Engineer: The target is a pyridoxamine 5'-phosphate oxidase family protein from Actinomycetota: MTVQTWLVDLSGDECARLLEAAVVGRLGVVIQGRPEIFPVSHVYDAESGSVAFPTGGHTKIHAALEWPWVAYEIDGLDESAETAWSVQVVGRAEEITDLELIERLSRLRAERVRWISGESVRWLRIVAVKVSGRRIQAVSPE

The starting design is a 65-residue minibinder: NKEILRLLLEALRQIFAIIAFYFLSKNATGNPEEADKLFEKEKEEIKEYFKEFGIELPDELFEIR

Where does it sit?

Analyst: Its first helix lies across the target's strands, running from around target L77 and A84 to V30 and W69. Its closing loop follows target V3, T5 and R134. These structures and every change in binding come from computational prediction, not measurement.

Engineer: Each variant builds on the best design so far, the parent sequence. What does F23R do?

Analyst: Binder F23 rests against target W69 and V90. Predicted binding is reduced, and the variant cannot be placed reliably. A charged arginine is probably a poor substitute for an aromatic ring on this hydrophobic patch.

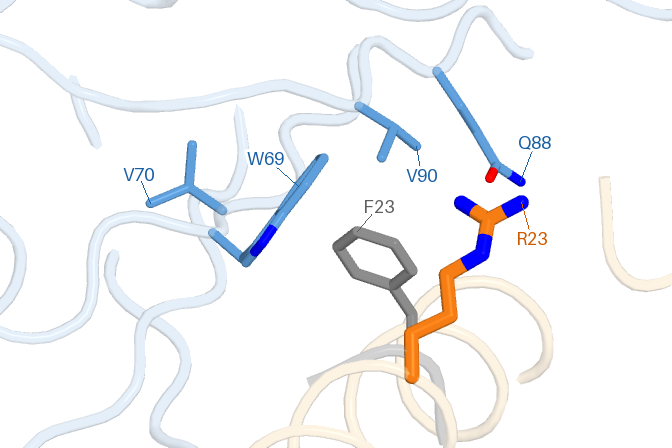
F23R near target W69, V70, Q88 and V90, with the old side chain gray, the new one orange and target residues blue. In every panel, a dashed line is a polar contact in that particular model; the text goes by what most predictions agree on, which may be fewer bonds.

Engineer: How about L5W, N27G and P58F together?

Analyst: Binder L5 nestles among target L77, E79, E82, T83 and A84. Binder N27 grazes target W67 and W69, and P58 grazes target T5, L7 and I136. The variant falls far behind in the prediction, with no dependable placement. Tryptophan might crowd the leucine's site, or glycine might loosen the helix, but the edits cannot be separated.

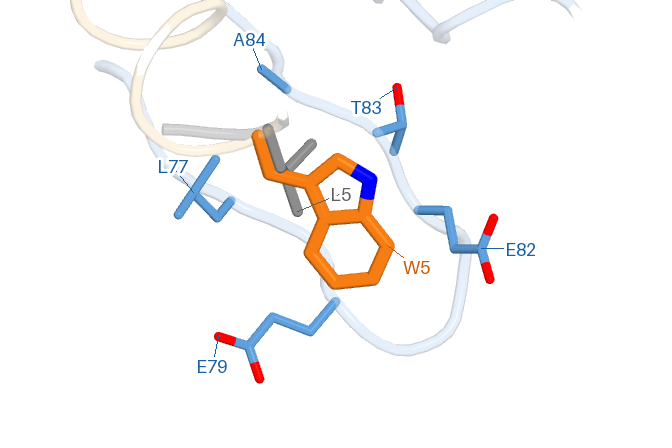
L5W beside target L77, E79, E82, T83 and A84.

Engineer: And L24H?

Analyst: Binder L24 fits among target G28, V29, V30, P35, W69 and V70. Histidine is predicted to bind far worse, and its position is uncertain. This largely nonpolar pocket likely offers a polar ring too few hydrogen-bond partners.

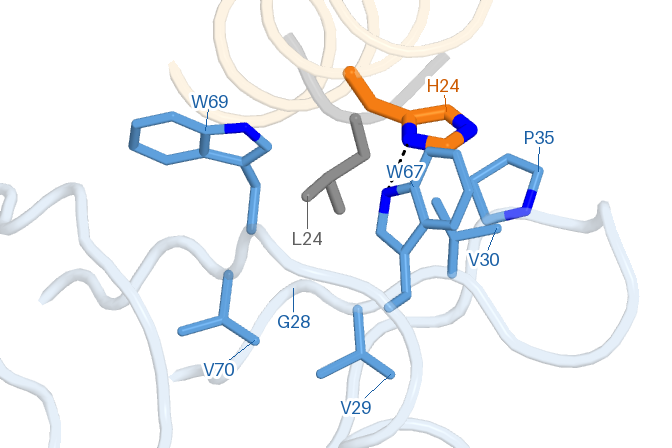
L24H among target G28, V29, V30, P35, W67, W69 and V70.

Engineer: What happens with I64F?

Analyst: Binder I64, in the closing loop, has no consistent contact with the target. The variant outperforms in silico and becomes the parent sequence. Phenylalanine reaches target Q88, V90, K130 and S132, so its broader ring probably covers surface that isoleucine misses.

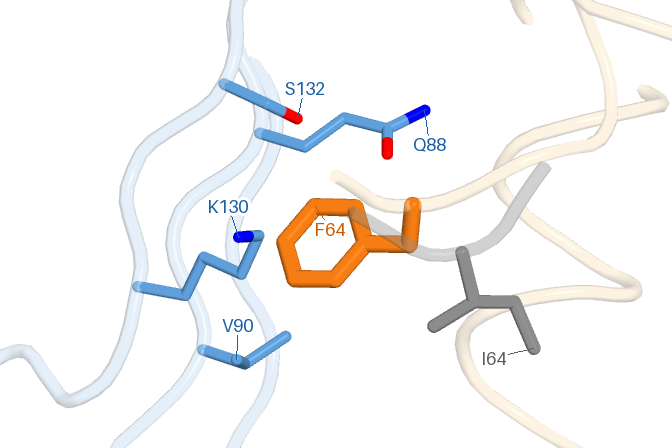
I64F with target Q88, V90, K130 and S132.

Engineer: What about L9Y, A20V and L61I?

Analyst: Binder L9 lies against target D75, G76 and L77, while A20 brushes target I37 and A71. Binder L61 touches target L7 and I136 and makes a backbone hydrogen bond to R134. Predicted binding is sharply reduced. Tyrosine adds a hydrogen bond to target D75, and valine meets target G28 and I37, but isoleucine loses I136. Binder L12, L24 and N27 also lose contacts, suggesting that added bulk may unseat the helix.

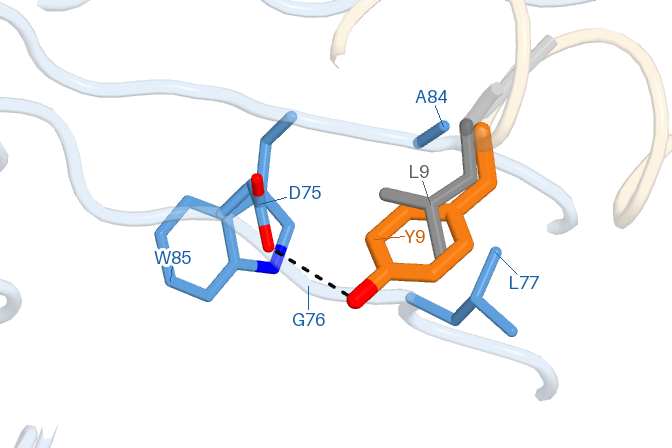
L9Y near target D75, G76, L77, A84 and W85.

Engineer: How does F21T fare?

Analyst: Binder F21 leans on target P35 and I37. The variant comes out ahead in the prediction, so the edit is carried forward. Threonine keeps only P35. The contacts do not explain the gain, though a large ring seems unnecessary here.

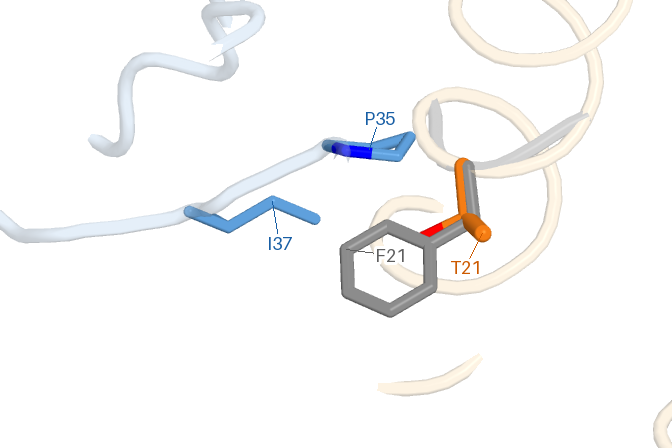
F21T beside target P35 and I37.

Engineer: And E10A?

Analyst: Binder E10 is on the first helix, without a lasting target contact. The variant underperforms badly in silico. Alanine makes no steady contact either, so the interface offers no explanation. The glutamate might matter to the binder's own fold or charge balance.

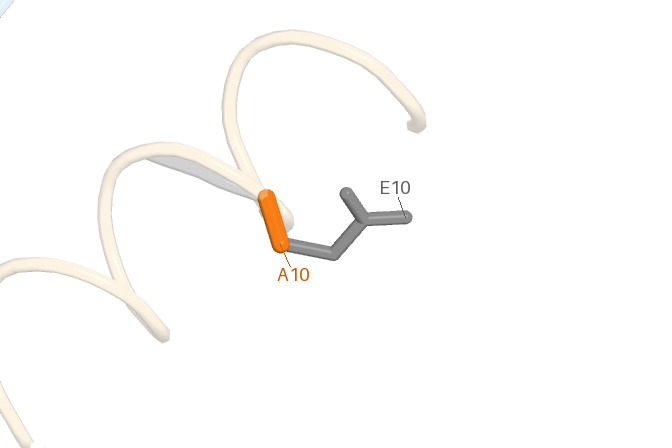
E10A, with no target residue close enough to be drawn.

Engineer: What comes of R13K, K26L and E44Q?

Analyst: Binder R13 forms a salt bridge with target D75, close to the positive target R26. Binder K26 and E44, the latter on the second helix, do not engage the target. The combination is predicted to bind worse. Lysine keeps the bridge and adds a backbone hydrogen bond to target R26, and the other two stay out of contact. Binder R65 loses its bridge to target D9, which may contribute, but no single edit can be blamed.

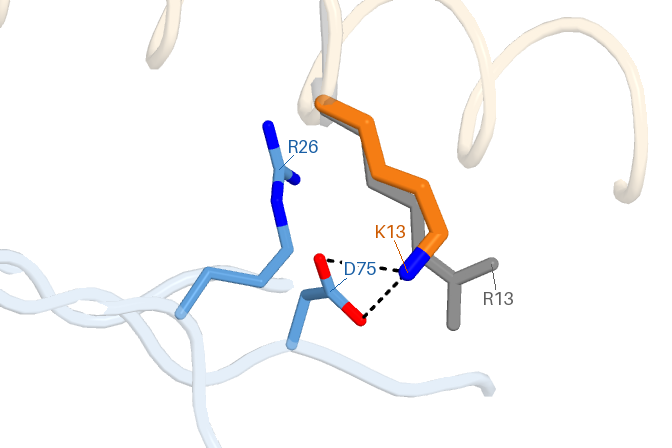
R13K with target R26 and D75.

Engineer: How about L12M, I19A and G54K?

Analyst: Binder L12 sits against target A84, W85, S86 and I136, and I19 skims target Q88. Binder G54 shares a backbone hydrogen bond with target V3. Predicted binding is essentially unchanged, so the parent sequence stays. Methionine also reaches target R134, alanine loses Q88, and binder L24, N27 and F64 each shed a contact, so gains and losses may cancel. Lysine preserves the V3 bond, which uses only backbone atoms.

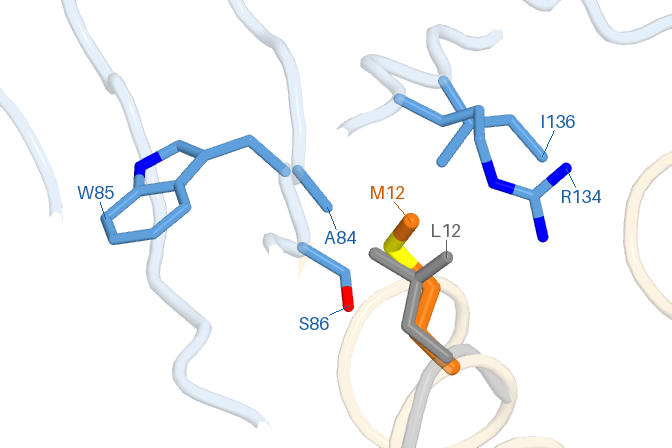
L12M among target A84, W85, S86, R134 and I136.

Engineer: What if R13K comes with N1S and E63S?

Analyst: Binder R13 pairs with target D75, N1 has no regular partner, and E63 makes a backbone hydrogen bond to target R134. Predicted binding is improved, and all three edits enter the parent sequence. The bridge and backbone bond persist, and binder S1 just reaches target E82. Binder R65 now rests against target R134, while F64 loses target K130. The smaller residue at 63 might let the tail settle differently, but its effect is not isolated.

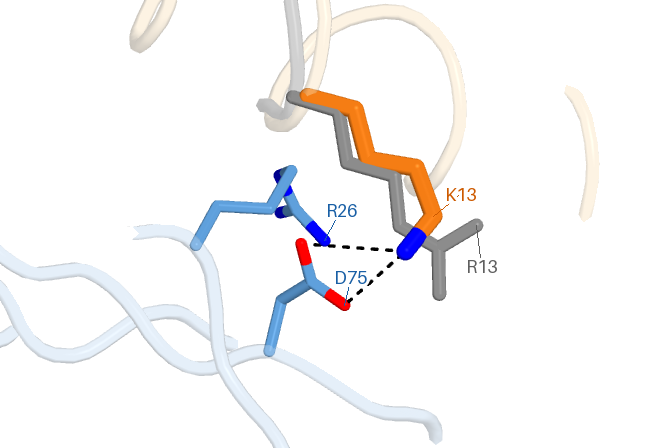
R13K beside target R26 and D75.

Engineer: What does R65S do?

Analyst: Binder R65 bridges to target D9, makes a backbone hydrogen bond to target K130, and lies against the like-charged target R134. The two designs come out about level in the prediction, so arginine stays. Serine only brushes those residues and target S132. Relief from charge repulsion may offset the lost bonds.

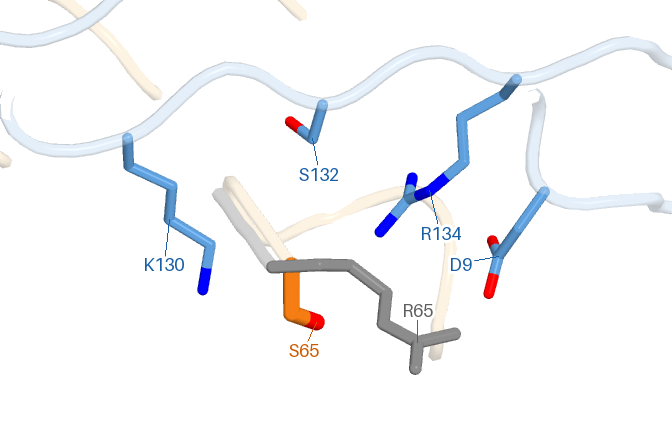
R65S near target D9, K130, S132 and R134.

Engineer: And I55V?

Analyst: Binder I55 lightly touches target V3 and T5. The prediction hardly moves, and the edit is not kept. Valine settles against V3, so either branched hydrophobic side chain seems adequate.

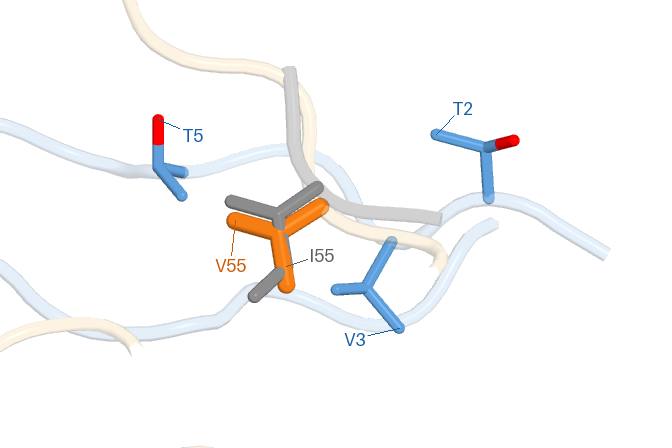
I55V with target T2, V3 and T5.

Engineer: What about the reversal K13R?

Analyst: Binder K13 bridges to target D75, next to target R26. Predicted binding holds steady, and lysine remains. Arginine makes the same contacts, so either positive residue appears to serve. That suggests the earlier gain owes more to N1S or E63S, and the earlier loss to K26L or E44Q.

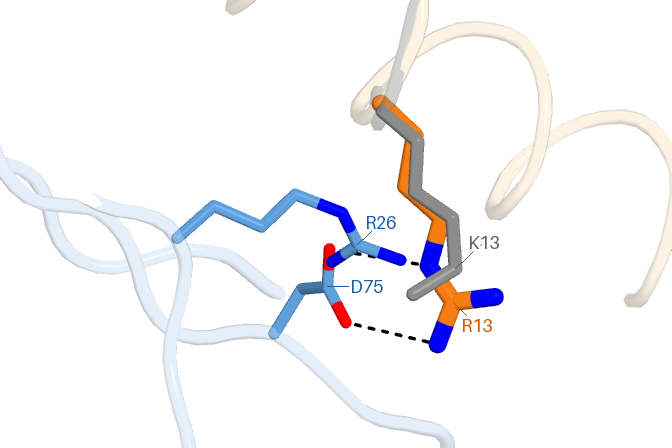
K13R with target R26 and D75.

Engineer: How do I55L, E60F and F64V fare together?

Analyst: Binder I55 grazes target V3 and T5, E60 makes a backbone hydrogen bond to target R134, and F64 covers target Q88 and V90. The variant is predicted to bind much worse, with no trustworthy arrangement on the target. Losing the ring at 64 is a plausible cause, given the I64F result, though the other edits could also disturb the loop.

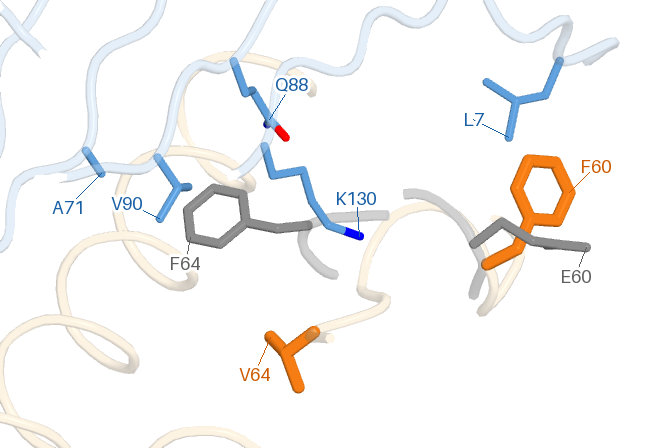
F64V and E60F laid onto the earlier design's pose, with target L7, A71, Q88, V90 and K130.

Engineer: What if R65S joins N27K and T29G?

Analyst: Binder N27 skims target W67, T29 lacks a steady contact, and R65 has its bridge to target D9 and contacts with K130 and R134. This variant outperforms in silico and becomes the parent sequence. Lysine lies against target W69, whose ring can suit a long, positive side chain. Glycine stays clear of the target. Serine keeps the K130 backbone bond and hydrogen-bonds to target S132 and R134. Since R65S alone is neutral, the gain probably needs at least one of its companions.

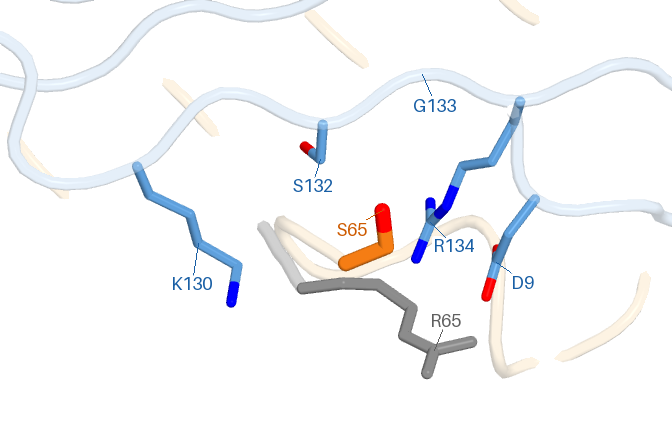
R65S among target D9, K130, S132, G133 and R134.

Engineer: What about I4T, R6Y and S65R?

Analyst: Binder I4 brushes target V3 and A138, R6 has no stable partner, and S65 hydrogen-bonds to target K130, S132 and R134. Predicted binding drops steeply. Threonine keeps the light contacts, and tyrosine reaches target L77. Arginine regains target D9 but trades the S132 and R134 bonds for likely repulsion from R134. The earlier swap at 65 is neutral, so the helix edits may well contribute.

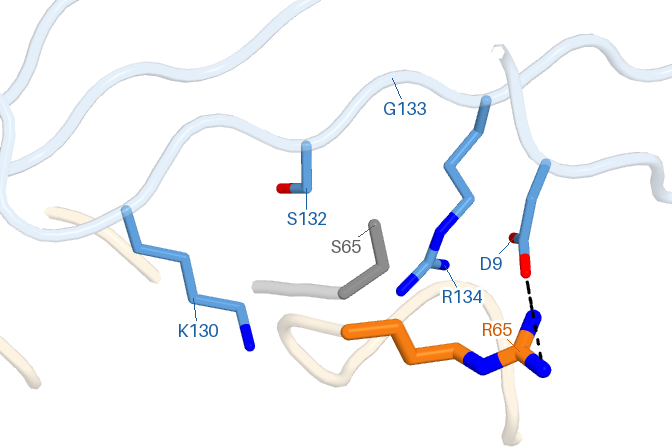
S65R near target D9, K130, S132, G133 and R134.

Engineer: And R6F, K26L and K41A?

Analyst: Binder R6, K26 and the second helix's K41 all lack steady target contacts. The variant comes out far behind in the prediction. Only phenylalanine finds a partner, target L77, while binder S65 loses its hold on target R134. Removing three positive surface charges might disturb the binder or its attraction to the target, but the cause is unresolved.

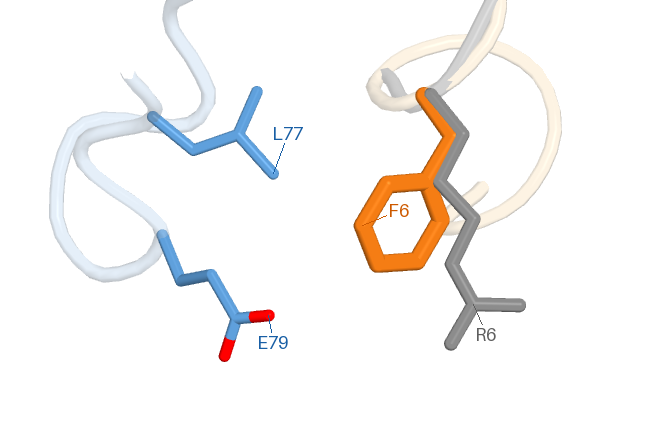
R6F beside target L77 and E79.

Engineer: What does K2R do?

Analyst: Binder K2 makes no consistent target contact. Predicted binding is about the same, so the edit is not adopted. Arginine bridges to target E79, while binder S65 lies less closely against target R134. A salt bridge at the interface's edge may add little because water competes for both charges.

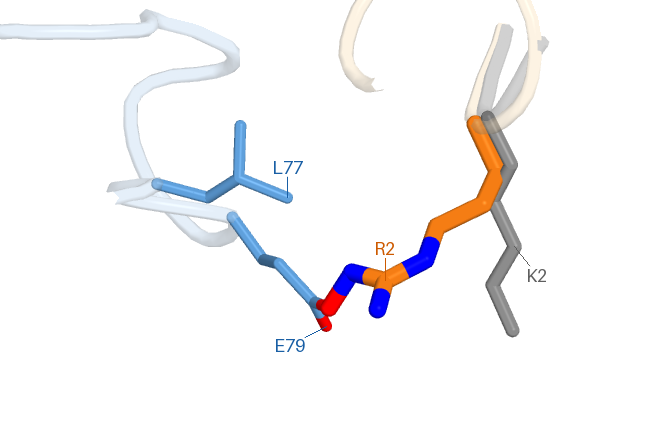
K2R near target L77 and E79.

Engineer: Which design is best overall?

Analyst: The one carrying N1S, R13K, F21T, N27K, T29G, E63S, I64F and R65S: SKEILRLLLEALKQIFAIIATYFLSKKAGGNPEEADKLFEKEKEEIKEYFKEFGIELPDELFSFS

It is predicted to bind far better than the start, with a confidently modelled interface.

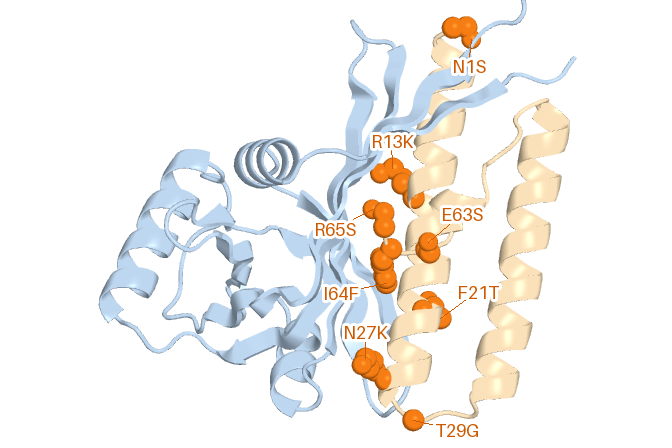
The final complex, with the target pale blue, the binder pale orange and side chains that differ from the start as orange spheres.

Engineer: So what does this target want from a binder?

Analyst: The predictions favor a hydrophobic helix face, with leucines at binder 5, 8, 9, 12 and 24 and phenylalanines at 16 and 23, though L8 and F16 are untested. They favor lysine or arginine at 13 for target D75, threonine over phenylalanine at 21, and an aromatic ring at 64 over target Q88 and V90. The loop holds on largely through backbone hydrogen bonds at 54, 56, 60, 63 and 65. Lysine at 27 and serines at 63 and 65 have support only in combinations.

The predictions disfavor arginine at 23, histidine at 24 and alanine at 10. Combinations with aromatics at 5, 6 or 9, or leucine at 26, also fare poorly, although none of those edits is isolated. An added contact does not guarantee better predicted binding, and a charged residue away from the interface may still be worth keeping.